Researcher: A tryptophan sits on one helix of this site, with isoleucines and a leucine nearby and charged residues around them. The protein is a response regulator from Longitalea, possibly just one domain of it.

Target: MKHIFLLADDDADDRELFCEALETVDSSITCYCADNGRTVLQMLDSKQPSEYPKLIFLDINMPVMNGWECLIQLKSHKAYRHIPVFIYTTSSHQREANIAFDLGADCFFTKPANYNELKSILQLIANNMEGDFLKAISHFDNIKSR

Starting minibinder, 92 residues: SPEKDITNFMVDAVQVASEENKKILIRLRDKFGEVIRANASEKLSKLIKRLTKEGSDFLKSHDLETEEGQKEFRKLLQEILDELEEFEKENQ

Predicted structure:
Amino acid sequence: MKHIFLLADDDADDRELFCEALETVDSSITCYCADNGRTVLQMLDSKQPSEYPKLIFLDINMPVMNGWECLIQLKSHKAYRHIPVFIYTTSSHQREANIAFDLGADCFFTKPANYNELKSILQLIANNMEGDFLKAISHFDNIKSR
Amino acid sequence: SPEKDITNFMVDAVQVASEENKKILIRLRDKFGEVIRANASEKLSKLIKRLTKEGSDFLKSHDLETEEGQKEFRKLLQEILDELEEFEKENQ
């Protein structure tokens, strides 16, 4: 069984760091990348349900379709609404986290400044793919949960 | 675009809505998403404008920190939701 993560972020350096960290912690997880929210929806529209990502990470500030619009589109779509969505952003403001949760996000993940912390969080997610990975990562300062 | 207008309204509204009204907002989000993907019509466009324009004007002109403001907001949201559900039934 192969798990897929999908990252939408318009910053190429952030995409590269995330995918490198994920490959390092668990090379069996496939990372797909998009540079805006429209591409996320196009990628999902081309896939069978068995090919859907296990987890979607959305940056907020993206061109064409930003993270808020993409979140709403994902959660209002019957085929996609069950896919967990992490807002993955530089902001640590509780107000933005509350907006994310009210719009249906499962987690608000502030981008770590430390690469090793990114790997640690991704490692715990990967180790708990068949369980409650939200609980497993809830102790990190970078993680806000509903 | 109507999707962007809905998004901007939703981001604004969830910041000031009571928990009860947030539930209605989410039902509106879901229903508009389904109906927009299935249909395009002048009636749907009017319902979207009622949510995004009348709703946004309501947020600017009413005190949502009061129970009275939330009650009036809930009435507006529920009316739009009811009309949208009727529209959906008529276009099955």

Modeller: Every structure and binding effect here is a computed estimate, with no experiment behind it. Swaps are always in the binder, and the residues they contact are the target's. The binder's first helix lies across target Trp68, Ile72, Ile99 and Leu103, with its second helix alongside.

Researcher: Binder Arg29, on the second helix, rests against Ile72 and Lys75 and hydrogen-bonds to Leu103's backbone. Is glutamate in its place likely to hurt?

Modeller: Yes, badly, and no reliable pose emerges. Glutamate is shorter and cannot donate that hydrogen bond, which may explain it.

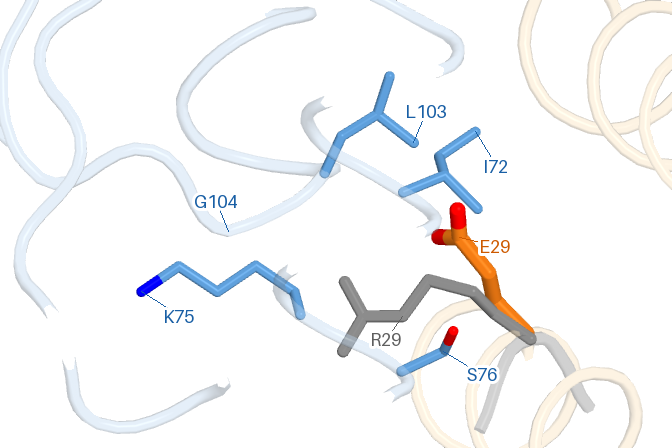
Glutamate in place of Arg29, overlaid on the earlier pose near Ile72, Lys75 and Leu103, with the old side chain gray, the new orange and the target blue. Throughout, dashed lines are the polar contacts of just the one model drawn; some don't hold up in repeat predictions, and the text doesn't count them.

Researcher: Val14, on the first helix, touches Ile99 and Asp102, while Lys22, on the second, forms a salt bridge with Asp102. Would tyrosine in place of Val14 and asparagine in place of Lys22 leave binding unaffected?

Modeller: No, predicted binding drops sharply, with no trustworthy pose. Added bulk or the lost charge pair could be responsible.

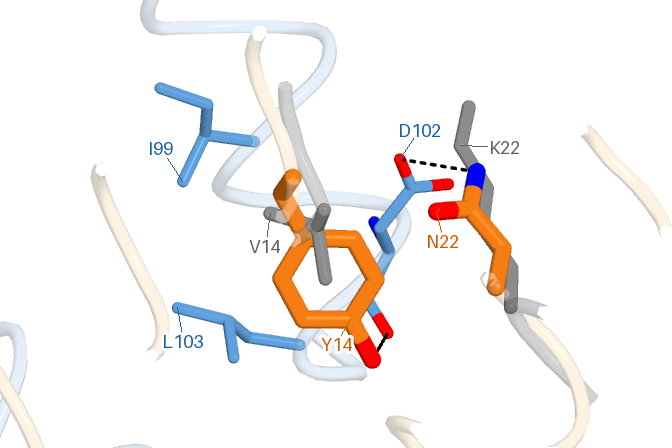
Tyrosine at 14 and asparagine at 22, with target Ile99, Asp102 and Leu103.

Researcher: Gly33, on the second helix, only grazes Ser76. Rate proline in its place: helps, hurts or neutral?

Modeller: It helps in the prediction and joins the current lead. The ring settles against Ser76, probably supplying surface that glycine lacks.

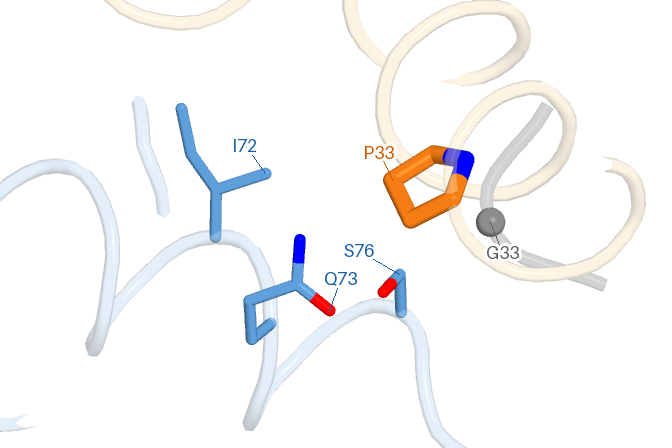
Proline in place of Gly33, with target Ile72, Gln73 and Ser76.

Researcher: Further along, Arg37 hydrogen-bonds to Gln73 and Ser76's backbone and leans on His77. Which way does glutamate there push binding?

Modeller: Predicted binding stays about level, so the lead keeps arginine. Glutamate makes no lasting contact, suggesting those interactions add little.

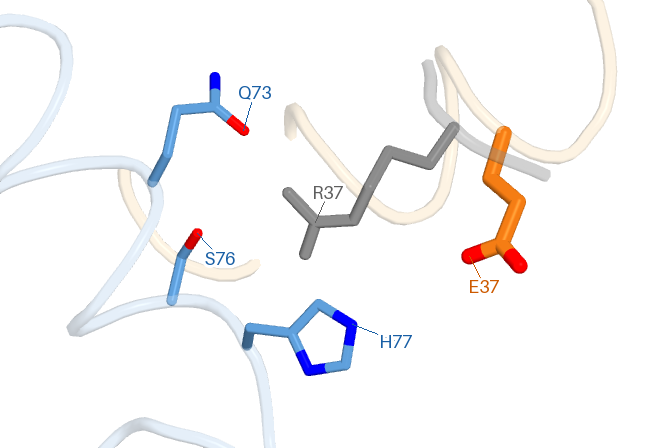
Glutamate in place of Arg37, with target Gln73, Ser76 and His77.

Researcher: On the first helix, Glu3 brushes Glu69 and Gln73, while Lys4 pairs with Glu69 and hydrogen-bonds to Val64's backbone. Characterise asparagine in place of Glu3 with glutamate in place of Lys4.

Modeller: Improved predicted binding, and both swaps carry forward. Asn3 hydrogen-bonds to Gln73, while Glu4 hardly reaches Glu69. The new bond may outweigh the lost salt bridge, but this step cannot separate the swaps.

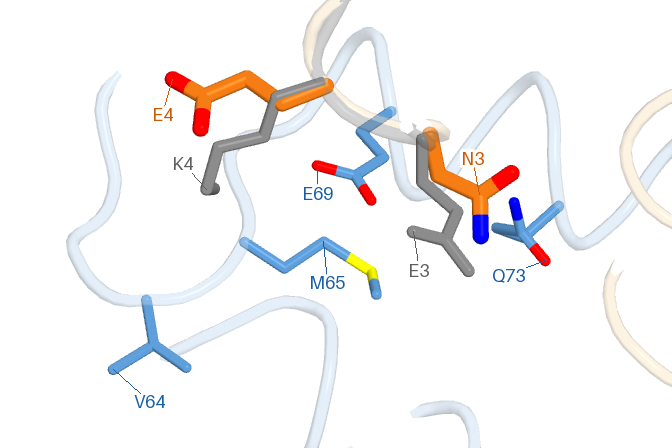
Asparagine at 3 and glutamate at 4, with target Val64, Glu69 and Gln73.

Researcher: Is valine in place of Lys22, the partner of Asp102, likely to hurt?

Modeller: Yes, severely, leaving no dependable pose. Valine, like asparagine earlier, lacks the reach and charge for the salt bridge, so that pairing appears important.

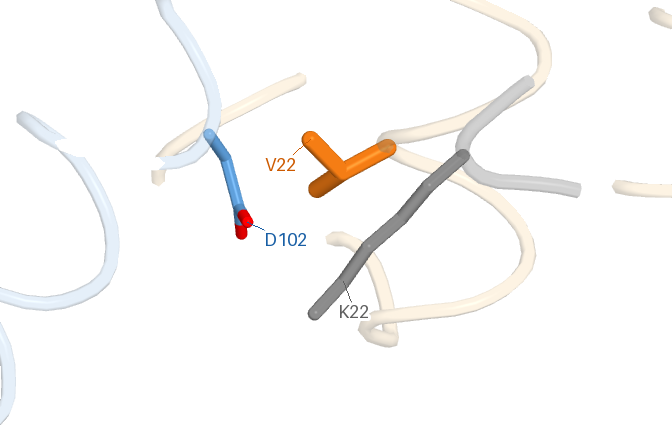
Valine in place of Lys22, with target Asp102.

Researcher: Pro33 sits against Ser76. Would restoring glycine leave binding unaffected?

Modeller: No, computed binding falls. The contact fades again, supporting the idea that the ring fills useful space.

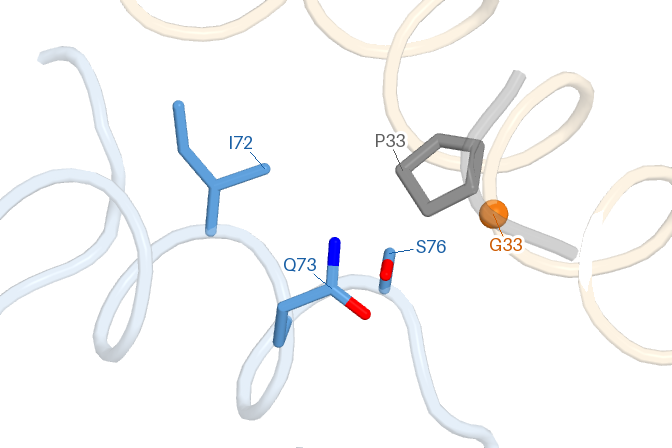
Glycine in place of Pro33, with target Ile72, Gln73 and Ser76.

Researcher: Thr7, on the first helix, nestles against Trp68, Glu69 and Ile72. Asp30, on the second, skims Lys75, Ser76 and Arg81. Rate asparagine in place of Thr7 with glutamate in place of Asp30.

Modeller: The pair hurts greatly in the model, with no convincing pose. Asparagine may be too polar beside Trp68 and Ile72, though Glu30 could contribute.

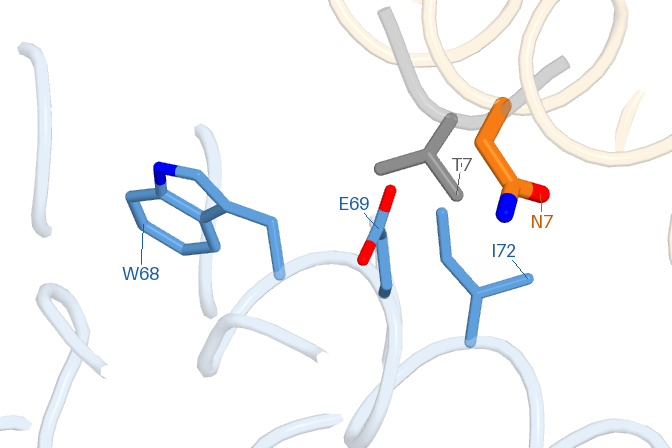
Asparagine in place of Thr7, with target Trp68, Glu69 and Ile72.

Researcher: In the current lead, Arg29 touches Ile72 and bonds to Leu103's backbone. Which way does glutamine there push binding?

Modeller: Downward, by prediction. Glutamine keeps both interactions and also lies against Leu103, so arginine's length or charge seems to matter beyond the hydrogen bond.

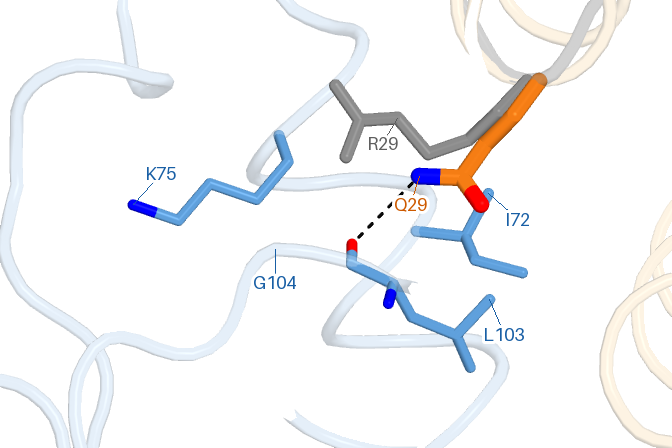
Glutamine in place of Arg29, with target Ile72, Lys75 and Leu103.

Researcher: Binder Glu65 lies in a loop, without lasting target contact. Characterise aspartate in its place.

Modeller: Greatly improved predicted binding, making this the current lead. Asp65 also stays clear of the target. Binder Asn3 now rests on Glu69, but the contacts don't explain so large a gain.

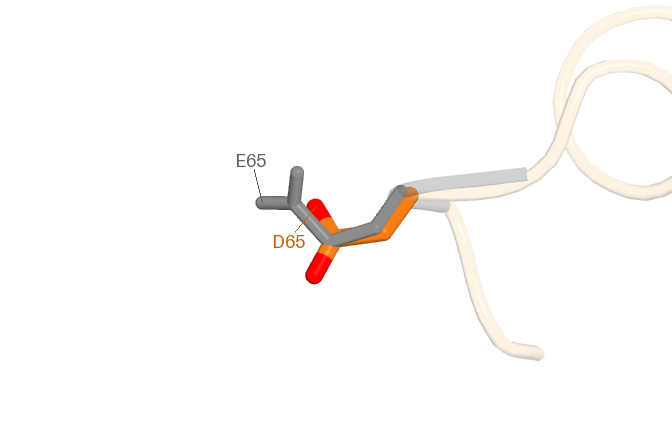
Aspartate in place of binder Glu65, with no target residue close enough to draw.

Researcher: Arg29 contacts Ile72, Lys75 and Leu103, and Asp30 now forms a salt bridge with Arg81. Is asparagine in place of both likely to hurt?

Modeller: Yes, heavily. Asn29 retains only Ile72, and Asn30 gives up the salt bridge. Binder Asn3 also loses Glu69, and Met10 loses Ile72. Asparagine may be too short at 29, though both swaps remain suspects.

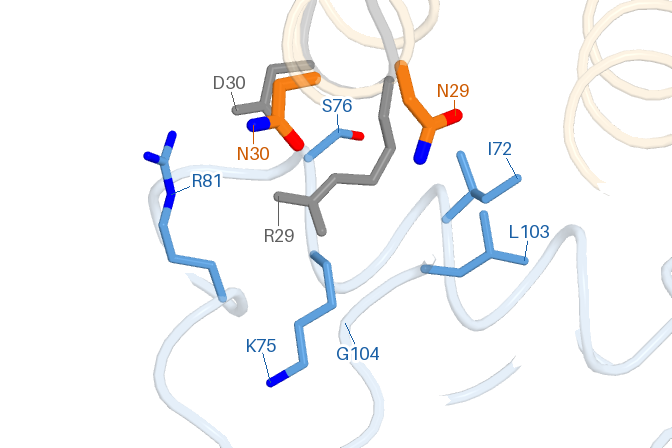
Asparagines at 29 and 30, with target Ile72, Lys75, Arg81 and Leu103.

Researcher: Asn3 touches Glu69 and bonds to Gln73, while Glu19, on the second helix, has no persistent contact. Would glutamate in place of Asn3 and proline in place of Glu19 leave binding unaffected?

Modeller: No, modelled binding drops steeply. Glu3 loses the hydrogen bond, Pro19 stays off the target, and binder Arg29 leaves Lys75. Repulsion from Glu69 or a proline-disturbed helix could be the cause.

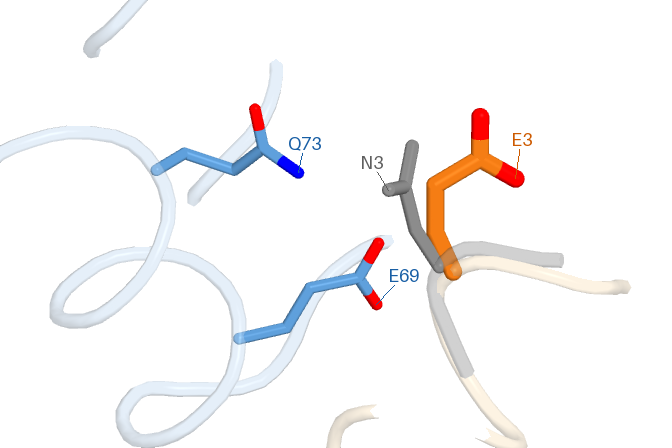
Glutamate in place of Asn3, with target Glu69 and Gln73.

Researcher: Val14 meets Ile99 and Asp102, and Ile26, on the second helix, brushes Asp102. Rate threonine in place of Val14 with glutamine in place of Ile26.

Modeller: They are predicted to hurt. Thr14 keeps both neighbours and hydrogen-bonds to Asp102, while Gln26 loses touch. Reduced hydrophobicity at either position may outweigh the new bond.

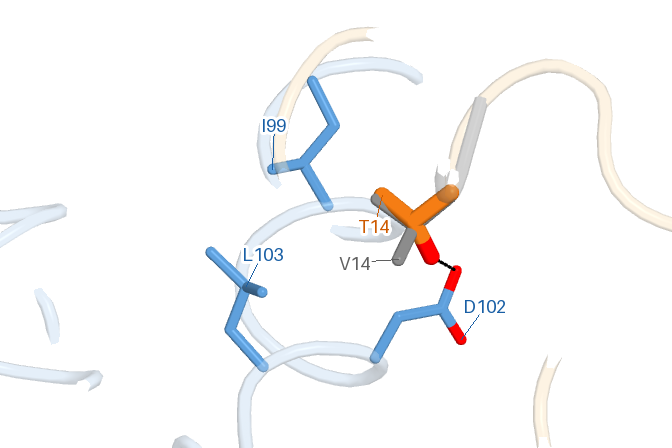
Threonine in place of Val14, with target Ile99, Asp102 and Leu103.

Researcher: Met10, on the first helix, lies against Ile72 and Leu103. Which way does phenylalanine there push binding?

Modeller: Far downward in the prediction. Phe10 keeps only Ile72, and binder Asn3 and Arg37 lose hydrogen bonds. The rigid ring probably shifts the binder where flexible methionine fits.

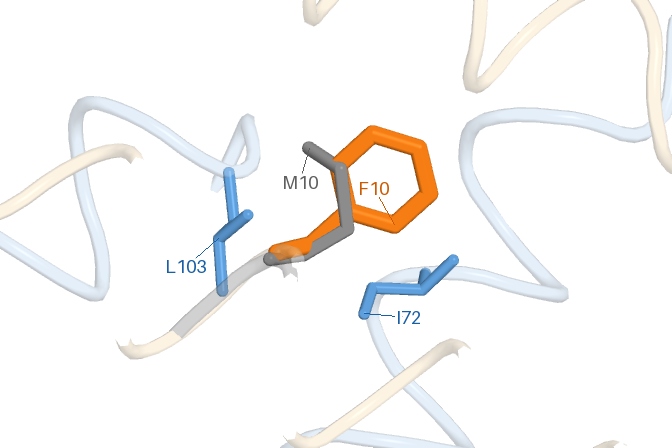
Phenylalanine in place of Met10, with target Ile72 and Leu103.

Researcher: Arg29 reaches Ile72, Lys75 and Leu103, and Pro33 meets Ser76. Characterise tryptophan in place of Arg29 with leucine in place of Pro33.

Modeller: Severely impaired predicted binding, without a credible pose. Losing arginine fits the earlier declines, though either bulky newcomer might crowd the interface.

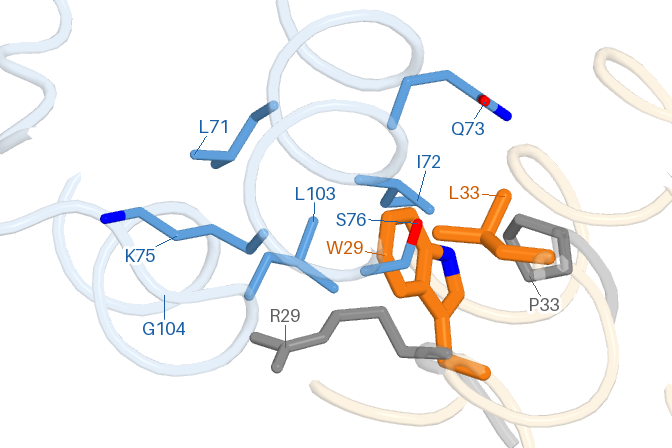
Tryptophan at 29 and leucine at 33, overlaid on the earlier pose near target Ile72, Lys75, Ser76 and Leu103.

Researcher: Val14 still touches Ile99 and Asp102, and Ile26 grazes Asp102. Are phenylalanine in place of Val14 and glutamine in place of Ile26 likely to hurt?

Modeller: Yes, predicted binding weakens. Phe14 trades Ile99 for Leu103, while Gln26 just brushes Asp102. Binder Met10 loses Leu103, and Gln15 its hydrogen bond to Arg95. Crowding is plausible, but Gln26 also accompanied threonine and could underlie both declines.

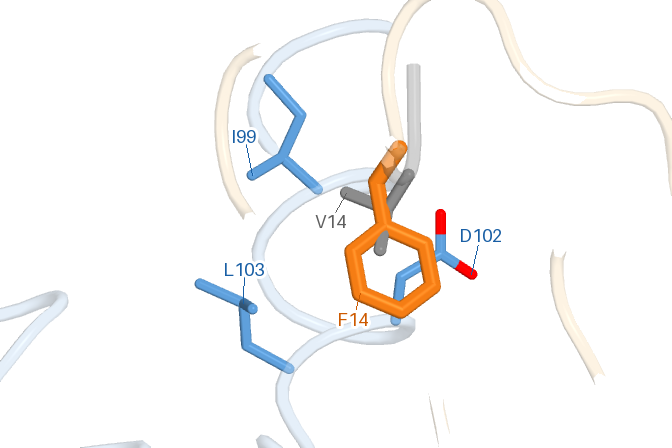
Phenylalanine in place of Val14, with target Ile99, Asp102 and Leu103.

Researcher: Asp30 pairs with Arg81. Would asparagine in its place leave binding unaffected?

Modeller: Yes, essentially, in the model, and aspartate stays. The salt bridge goes, while binder Arg37 gains a hydrogen bond to Ser76. This suggests Asn29 drove the loss in the double asparagine swap.

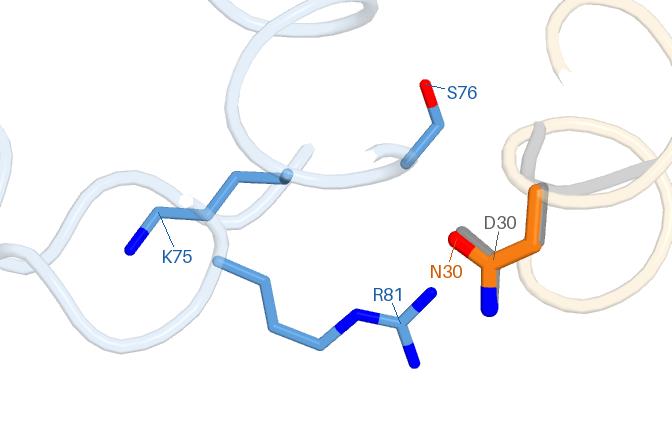
Asparagine in place of Asp30, with target Lys75, Ser76 and Arg81.

Researcher: Which design comes out best?

Modeller: The one carrying Asn3, Glu4, Pro33 and Asp65. Its modelled interface is confident, and it is predicted to bind far better than the start.

Final design: SPNEDITNFMVDAVQVASEENKKILIRLRDKFPEVIRANASEKLSKLIKRLTKEGSDFLKSHDLDTEEGQKEFRKLLQEILDELEEFEKENQ

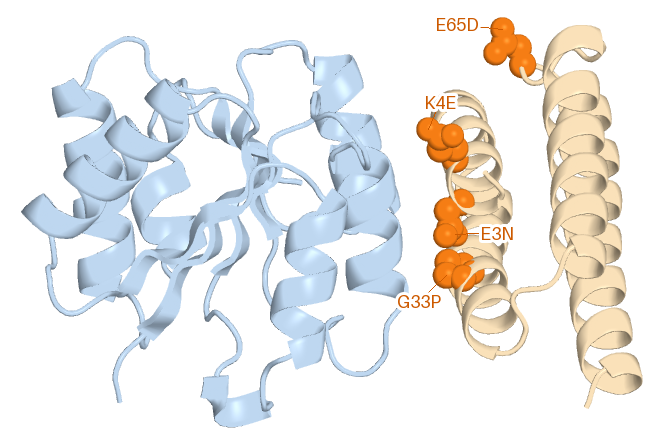
The final complex, with the target pale blue, the binder pale orange and changed side chains as orange spheres.

Researcher: What does this target want from a binder?

Modeller: The predictions favor modest, largely nonpolar side chains over its hydrophobic patch: binder Thr7 and Val11 at Trp68, flexible Met10 at Ile72 and Leu103, and Val14 at Ile99. The evidence for Thr7 and Val14 comes from paired swaps, and Val11 is untested.

Around that patch, they favor long, positive side chains, with Lys22 at Asp102 and Arg29 reaching Leu103's backbone. Compact Pro33 suits Ser76, and Asn3 bonds to Gln73, although it arrives together with Glu4, which sits near like-charged Glu69. Binder positions 30 and 37 look more forgiving, and Asp65 is favored for unclear reasons.

They disfavor an aromatic ring at 10, probably at 14 too, glycine at 33, and giving up Lys22 or Arg29.